# Redesigning a minibinder against a major tail protein, one step at a time

The target is the major tail protein, possibly a single domain of it: MSKAKIGLSQFQYATVEDEKTNSEIFKIPGMRSAKLDITNELETIYADDGPYLVIPAGITELKLELGLVDLPTIDKQQMLGVTVESGIERYTKTIKVPDVAVMFRALMDDNKYCYVGLAKGKFNLPGMDLKTKEDKIEVAEDSITGNFVARGEEEDMLFIGREDNKDFKLDAFTKMVFNGEPSPKV

The starting minibinder has 66 residues: GKTITFYYDLPLSEKIDLKKILKEIKDLAKGYDRVRLVFKFSNKDSPDFELTITFNDANKILDLVN

A model of the two together, with the target as the first chain:
């Protein structure tokens, strides 16, 4: 059985309307993988200072492939727009997928975390990431891919916060990602 | 479009010098429409996080790194 990777954790999301987070911040335990795909324009290749990853202007495409051990029904409803009645997931021909802001962390070699935040995007339905080969079909369940866009007048897309930066504050990072105050509610 | 991909295994704390990387691969990437750099951040043999940076219009970008 696949197990969650210890180095990836604390996947969090909240719905976004216009420029504002309009829900509580929800957590999904059990990250297996995160694959961040960034497509840049010309001007961004020279914006390189510490931290080592700087991707401000010129992003034309931002995708996150998220591997989870499990994607609970409530999160399918809240994050993916799946209709749920009495615990039954209903997949209709037309589903309105909400915009979400997301955040997670990755463990660095020095046992400090690198926090990653994505400002506004939509996840595809729990797709069949079918790996069809000539001799075998593999189904990678619990993988979802999100496409992210700019949020607000600042056109925020991606936030990177490293704990080894002396000025880093998780509360401030969380506020930036979710465009609001850190929520004491869960 | 024609894509060339380069793979790197790095610790997550590693600083990525994109300008240096693009200079190093410039001749190999010539003639491609798209350049992909795949960074696998691993603790030993079990990478947890992967970052892919894709540059469209690769020839324009490579011309800027001189």
């Amino acid at each position: 059985m696949s197990k969650a990777k210890i180095g990836l954790s604390q996947f969090q999301y909240a719905t976004v309307e216009d420029e504002k987070t309009n829900s509580e911040i929800f957590k999904i335990p059990g990250m297996r993988s995160a694959k961040l795909d960034i497509t840049n324009e010309l001007e961004t290749i020279y914006a390189d200072d510490g931290p080592y990853l700087v991707i401000p202007a010129g992003i034309t495409e931002l995708k996150l492939e998220l591997g989870l051990v499990d994607l609970p029904t409530i999160d399918k409803q809240q994050m993916l727009g799946v209709t749920v009645e009495s615990g039954i997931e209903r997949y209709t021909k037309t589903i309105k997928v909400p915009d979400v802001a997301v955040m997670f962390r990755a463990l660095m070699d020095d046992n400090k975390y690198c926090y990653v935040g994505l400002a506004k995007g939509k996840f595809n339905l729990p797709g069949m990431d079918l790996k069809t080969k000539e001799d075998k079909i593999e189904v990678a369940e619990d993988s979802i891919t999100g496409n992210f866009v700019a949020r607000g007048e600042e056109e925020d897309m991606l936030f990177i916060g490293r704990e080894d930066n002396k000025d880093f504050k998780l509360d401030a990072f969380t506020k930036m990602v979710f465009n609001g105050e850190p929520s004491p509610k869960v | 479009g024609k894509t060339i991909t380069f793979y790197y295994d790095l610790p997550l704390s590693e600083k990525i010098d994109l300008k240096k990387i693009l200079k190093e691969i410039k001749d190999l990437a010539k003639g491609y429409d798209r350049v992909r750099l795949v960074f696998k951040f691993s603790n030993k043999d079990s990478p947890d996080f992967e970052l892919t940076i894709t540059f469209n219009d690769a020839n324009k970008i490579l011309d800027l790194v001189n």

No laboratory measurement stands behind what follows: the structures and the binding outcomes alike are computed predictions.

Step 1. The first substitution was L18I, in the binder's first helix. L18 sat at the edge of the interface, making only slight contact with D48 of the target. The predicted binding outcome for L18I, with the starting design as the point of comparison, was a loss, so the start remained the current lead. The model could not place I18 reliably. Leucine and isoleucine are equally greasy and nearly the same size, so the contacts don't explain the result.

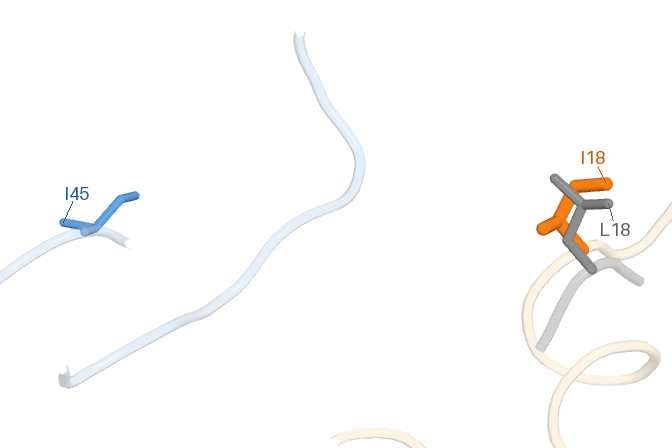
L18I on the binder, with the old side chain in gray, the new one in orange and target residue I45 in blue. Each close-up shows one of several predicted models, with close polar atoms joined by dashes; only those that persist from model to model count as bonds in the text.

Step 2. F49H came next, at the start of the binder's third strand. F49 pressed its ring against A34 and F104 of the target. Binding-wise, the F49H variant was predicted to be impaired, and the current lead stayed as it was. No trustworthy position emerged for H49. A likely reason is polarity: histidine is a more polar ring than phenylalanine, and it was being asked to sit against greasy neighbors.

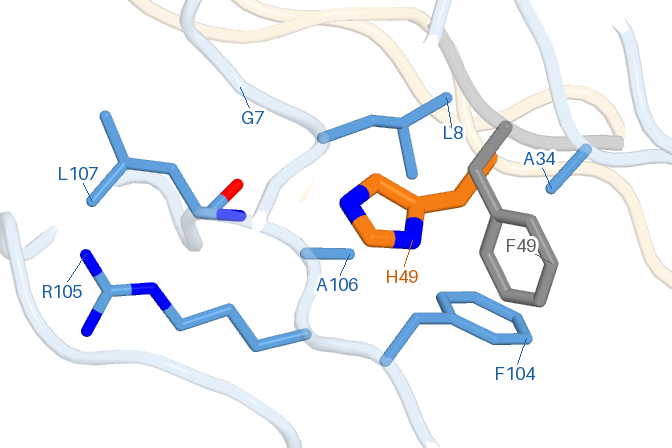
F49H laid onto the earlier design's pose, near target residues G7, L8, A34, F104, R105, A106 and L107.

Step 3. Two substitutions were made together, E50R in strand 3 and K60R in the second helix. E50 paired through its backbone with the target's A34 and L36, and its side chain formed a salt bridge with the target's K35. K60 lay against the target's L42. Following E50R and K60R, the modelled complex showed impaired binding, and the pair was dropped. Neither arginine settled into a dependable pose. Charge offers a plausible reason, since E50R swaps an attraction to K35 for a repulsion, but the two changes were never separated.

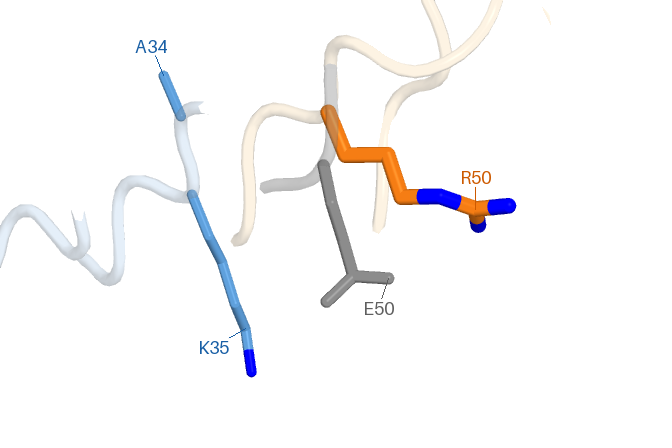
E50R, with target residues A34 and K35.

Step 4. L12I altered a loop near the binder's front end. L12 nestled among A106, M108 and C114 of the target. L12I was classed as affinity-reducing in the prediction, and the current lead was kept. The new side chain had no well-defined placement. Isoleucine is as greasy as leucine but branches differently, so a poorer fit is possible, though the contacts can't confirm it.

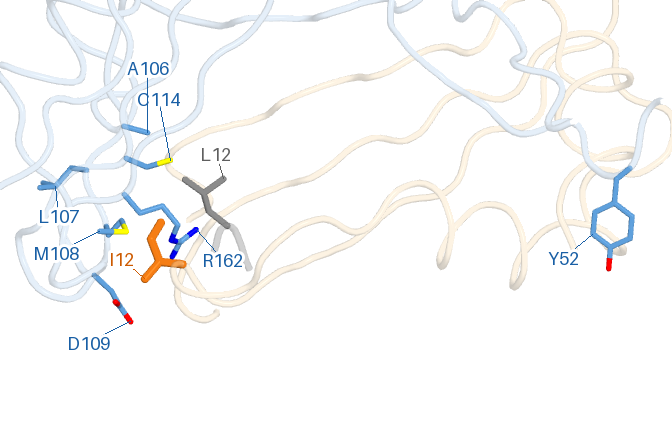
L12I, with target residues Y52, A106, L107, M108, D109, C114 and R162.

Step 5. L18F returned to the first helix, where L18 still made only slight contact with the target's D48. The predicted outcome for L18F, against the current lead, was a wash, and it was not carried forward. F18 did reach the target's I45, and the binder's F55 picked up L42. The larger greasy ring probably found more surface to touch, but the prediction saw no net benefit in that.

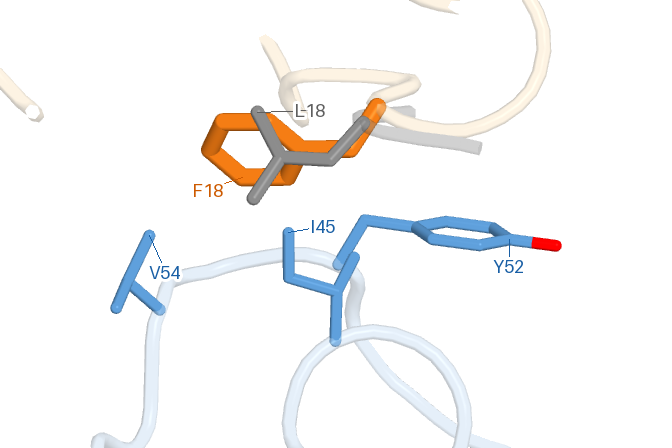
L18F, with target residues I45, Y52 and V54.

Step 6. I53Q fell in the middle of strand 3. I53 only grazed I38 and N40 of the target. Binding-wise, the I53Q variant was predicted to be improved, and it became the current lead. Q53 hydrogen-bonded to the target's N40 and rested against V54. The likely reason is matched polarity: glutamine can hydrogen-bond with the asparagine opposite, while isoleucine's side chain cannot.

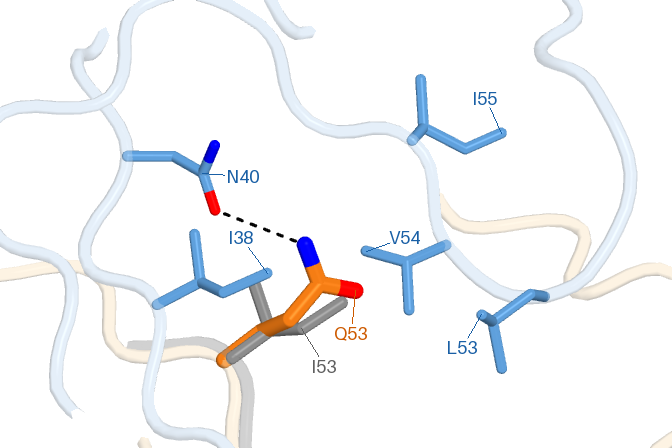
I53Q, with target residues I38, N40, L53, V54 and I55.

Step 7. L18I was tried again, now on the new lead, where L18 had a faint contact with the target's I45. Following L18I, the modelled complex showed unchanged binding, and the current lead stayed. I18 touched the target's I55, and the binder's L51 gained a contact with L53. One greasy side chain had replaced another of similar size, which fits a neutral result here but leaves the earlier loss unexplained.

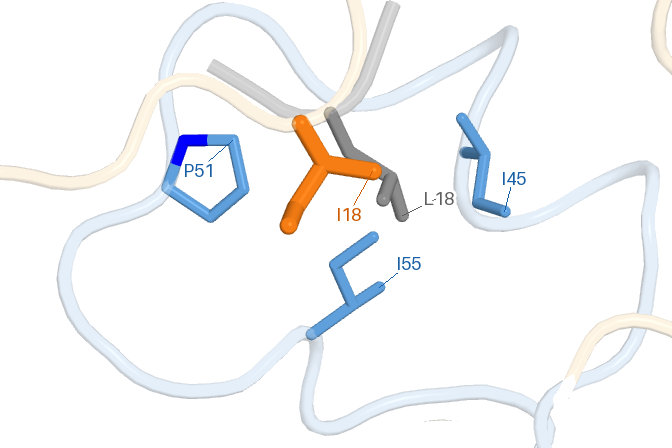
L18I on the later design, with target residues I45, P51 and I55.

Step 8. L12F and L64M were made together, the first in the front loop and the second in helix 2. L12 touched the target's A106, M108 and C114, while L64 sat against L42 and Y46. The pair was classed as affinity-neutral in the prediction and was not kept. F12 held its old contacts and added L53 and L107, but M64 kept only Y46, and the binder's S13 lost a backbone hydrogen bond to R162. Gains and losses may have cancelled out.

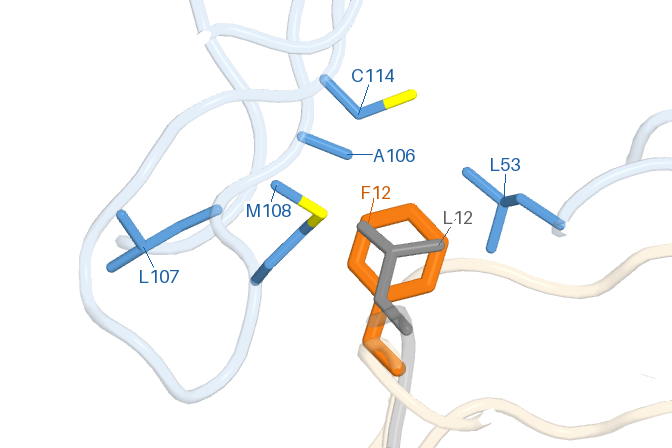
L12F, with target residues L53, A106, L107, M108 and C114.

Step 9. S42E and F49K were paired next. S42, in strand 2, barely met the target's D109. F49 was surrounded by L8, A34, F104 and A106. The predicted outcome for S42E with F49K, against the current lead, was a large loss, and neither was retained. The model committed to no position for either side chain. F49K would put a charge among greasy residues, and S42E would put a negative charge near an aspartate. Either could hurt, and the step doesn't say which did.

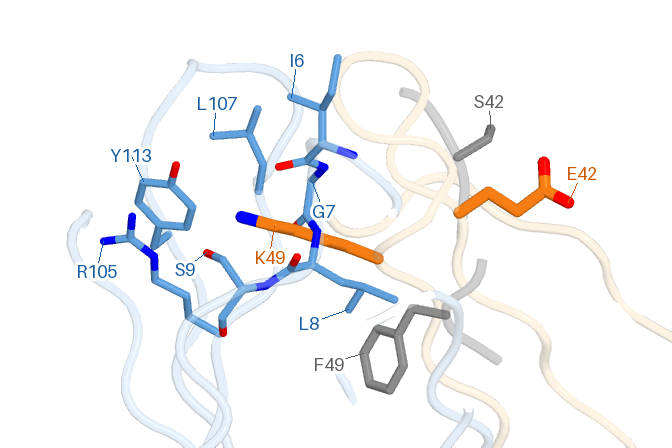
S42E and F49K laid onto the earlier design's pose, near target residues I6, G7, L8, S9, R105, L107 and Y113.

Step 10. T54Y changed a residue near the end of strand 3. T54 paired through its backbone with the target's I38 and N40, and its side chain touched T39. Binding-wise, the T54Y variant was predicted to be improved, and it became the current lead. Y54 kept the backbone pairing and the T39 contact while adding D37. The whole pose also shifted, costing L12 its contacts with A106 and C114. The larger aromatic side chain probably helped by covering more of the target.

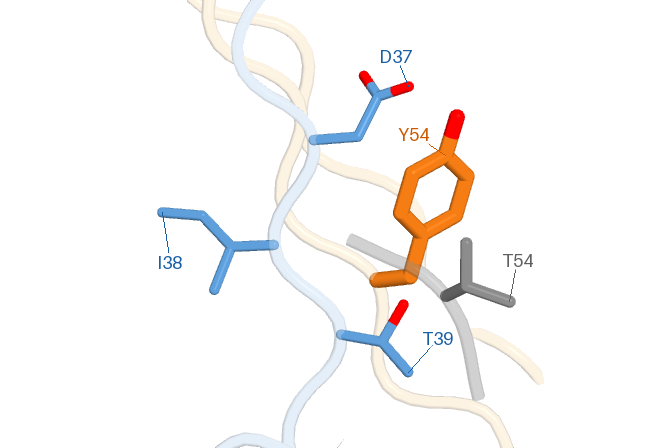
T54Y, with target residues D37, I38 and T39.

Step 11. D48T sat in the loop just before strand 3. D48 touched the target's S33 and paired through its backbone with A34. Following D48T, the modelled complex showed severely impaired binding, so D48 stayed. T48 could not be positioned with any confidence. The substitution removes a negative charge, but the lead's contacts showed no clear role for that charge, so they don't explain the size of the loss.

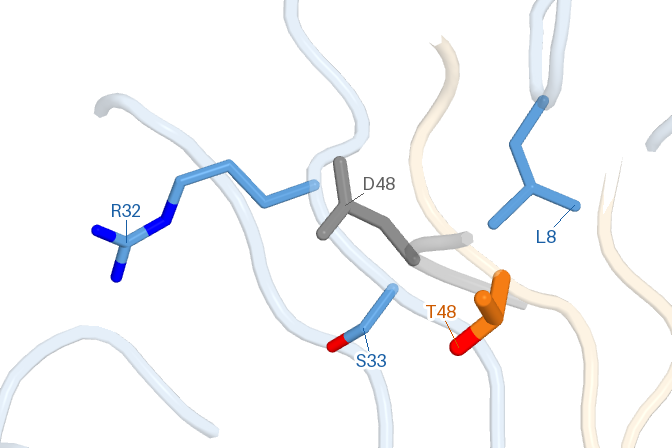
D48T, with target residues L8, R32 and S33.

Step 12. T52Y and Q53T changed neighbors in strand 3. T52 paired through its backbone with the target's L36 and I38, and Q53 held its hydrogen bond to N40. The double variant was classed as strongly affinity-reducing in the prediction, and the current lead stood. Neither new side chain had a believable pose. Threonine is shorter than glutamine and may not reach N40, but the bulky Y52 could equally be at fault.

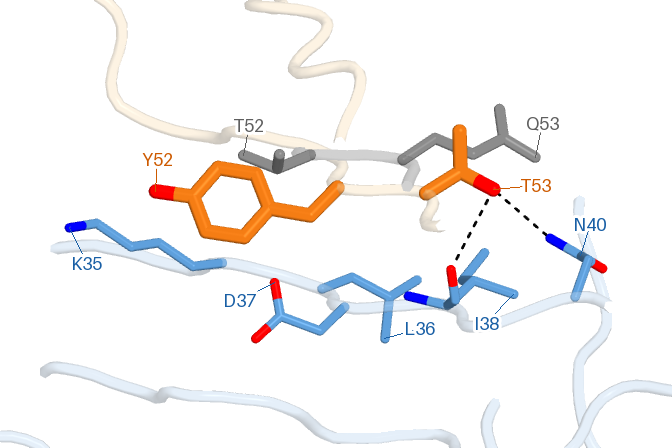
T52Y and Q53T, with target residues K35, L36, D37, I38 and N40.

Step 13. E50M revisited strand 3. In this lead, E50 kept its backbone pairing with the target's A34 and L36 but no longer showed a salt bridge to K35. The predicted outcome for E50M, against the current lead, was a wash, and it was set aside. M50 preserved the same pairing. With no salt bridge left to lose, giving up the negative charge probably cost little.

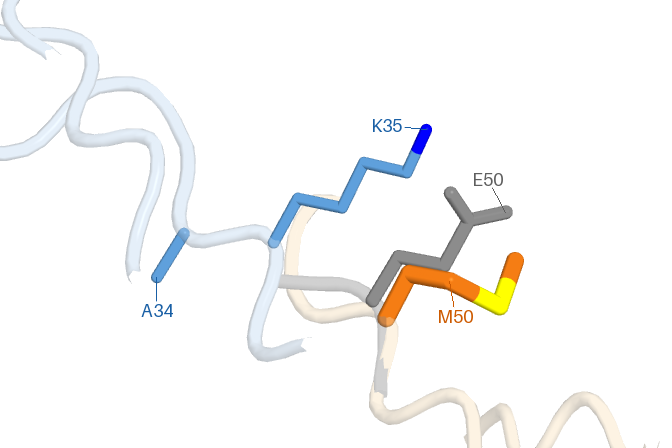
E50M, with target residues A34 and K35.

Step 14. F55I was placed at the end of strand 3. F55 lay across N40, L42 and P56 of the target. Binding-wise, the F55I variant was predicted to be badly impaired, and F55 was retained. I55 came without a convincing pose. Isoleucine is greasy too, so the likely loss is the size and flatness of the aromatic ring.

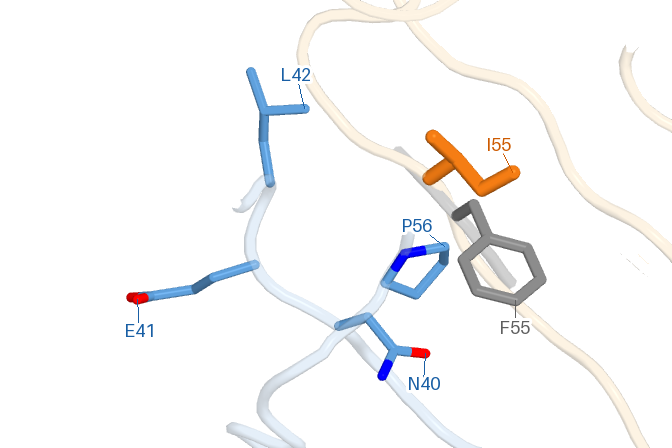
F55I, with target residues N40, E41, L42 and P56.

Step 15. S46F and A58V, both in loops, were made together. S46 touched the target's G7 and hydrogen-bonded to the backbone of L107, while A58 hardly met L42. Following S46F and A58V, the modelled complex showed greatly improved binding, and the pair became the current lead. F46 spread over K5, I6, G7 and L107, and V58 settled against L42. Larger greasy side chains probably covered more surface, though the credit can't be divided between them.

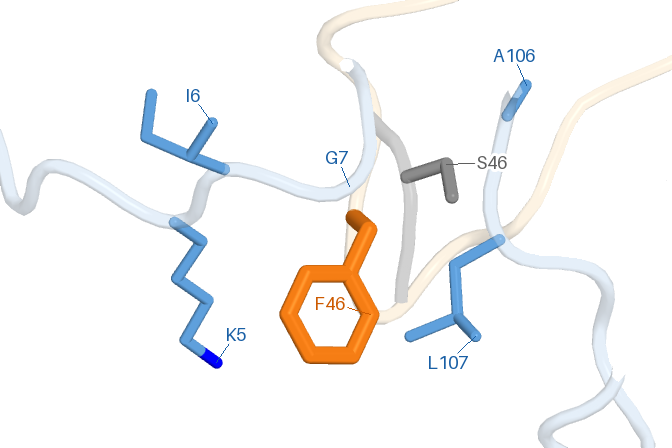
S46F, with target residues K5, I6, G7, A106 and L107.

Step 16. L18I and T52I were combined. L18 now rested on the target's L42, and T52 kept its backbone pairing with L36 and I38. The pair was classed as affinity-neutral in the prediction and not carried forward. I18 held L42, while I52 kept the pairing and added a contact with K35. Preserving the existing contacts is the likeliest reason so little changed.

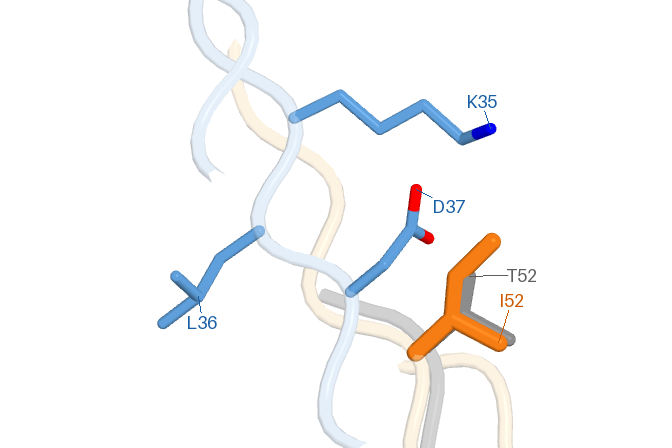
T52I, with target residues K35, L36 and D37.

Step 17. Y54T put threonine back in strand 3. Y54 touched the target's D37 and T39 and paired through its backbone with I38 and N40. The predicted outcome for Y54T, against the current lead, was a large loss, so Y54 stayed. T54 kept the pairing and T39 but not D37, and L12 and S13 lost backbone hydrogen bonds to D109. The smaller side chain probably left surface uncovered, mirroring the earlier change from threonine to tyrosine.

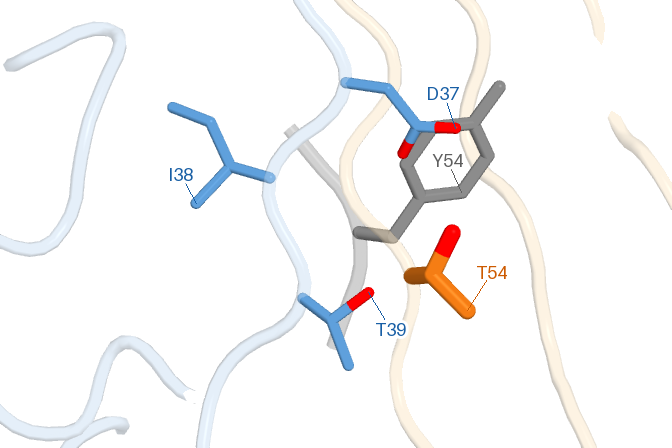
Y54T, with target residues D37, I38 and T39.

Step 18. K15G fell in the front loop. K15 lay against the target's R162, a residue of like charge. Binding-wise, the K15G variant was predicted to be unchanged, and the current lead was kept. G15 had no steady contact with the target. Losing the contact while also relieving the repulsion may have balanced out.

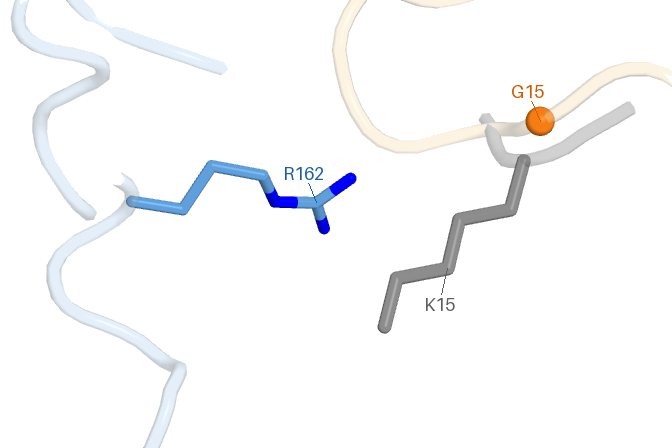
K15G, with target residue R162.

That was the last step. The overall best is the design from step 15, which carries I53Q, T54Y, S46F and A58V and is predicted to bind far better than the start: GKTITFYYDLPLSEKIDLKKILKEIKDLAKGYDRVRLVFKFSNKDFPDFELTQYFNDVNKILDLVN

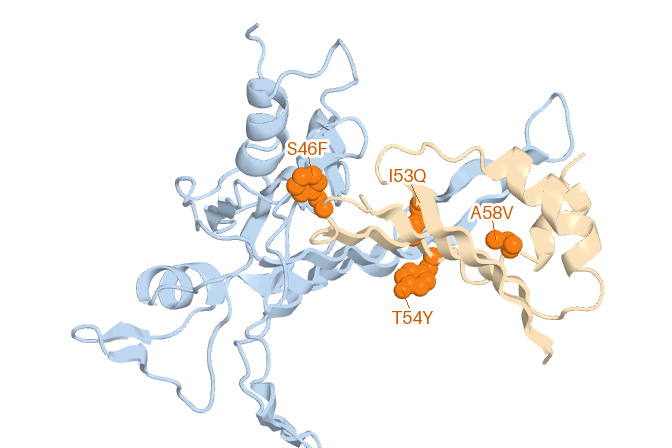
The whole final complex, with the target in pale blue, the binder in pale orange and the side chains that differ from the start as orange spheres.

What this target wants from a binder

The predictions favor a binder strand, residues 49 to 55, laid along the target's strand from A34 to N40, with the backbones of E50, T52 and Y54 doing the pairing. Around that pairing, side chains matter. Position 49 wants a greasy aromatic to sit among L8, A34, L36, F104 and A106, and both polar or charged replacements tried there fared worse, one of them alongside S42E. Position 54 favors a large aromatic over threonine, a preference seen in both directions. Position 55 favors phenylalanine over isoleucine. Position 53 suits glutamine, which can hydrogen-bond to N40.

In the loops, D48 is worth keeping; in the final model its side chain hydrogen-bonds to the backbone of G7 and L8. A large greasy residue at 46, against K5 to G7 and L107, and valine at 58, against L42, look favorable as a pair. Leucine at 12 was preferred to isoleucine, while phenylalanine there was neutral alongside L64M.

Other positions are more forgiving. Position 18 mostly tolerated greasy swaps, position 15 tolerated glycine, and position 50 accepted methionine once its salt bridge was gone. Arginine at 50, close to K35, is best avoided, though it was tested only together with K60R.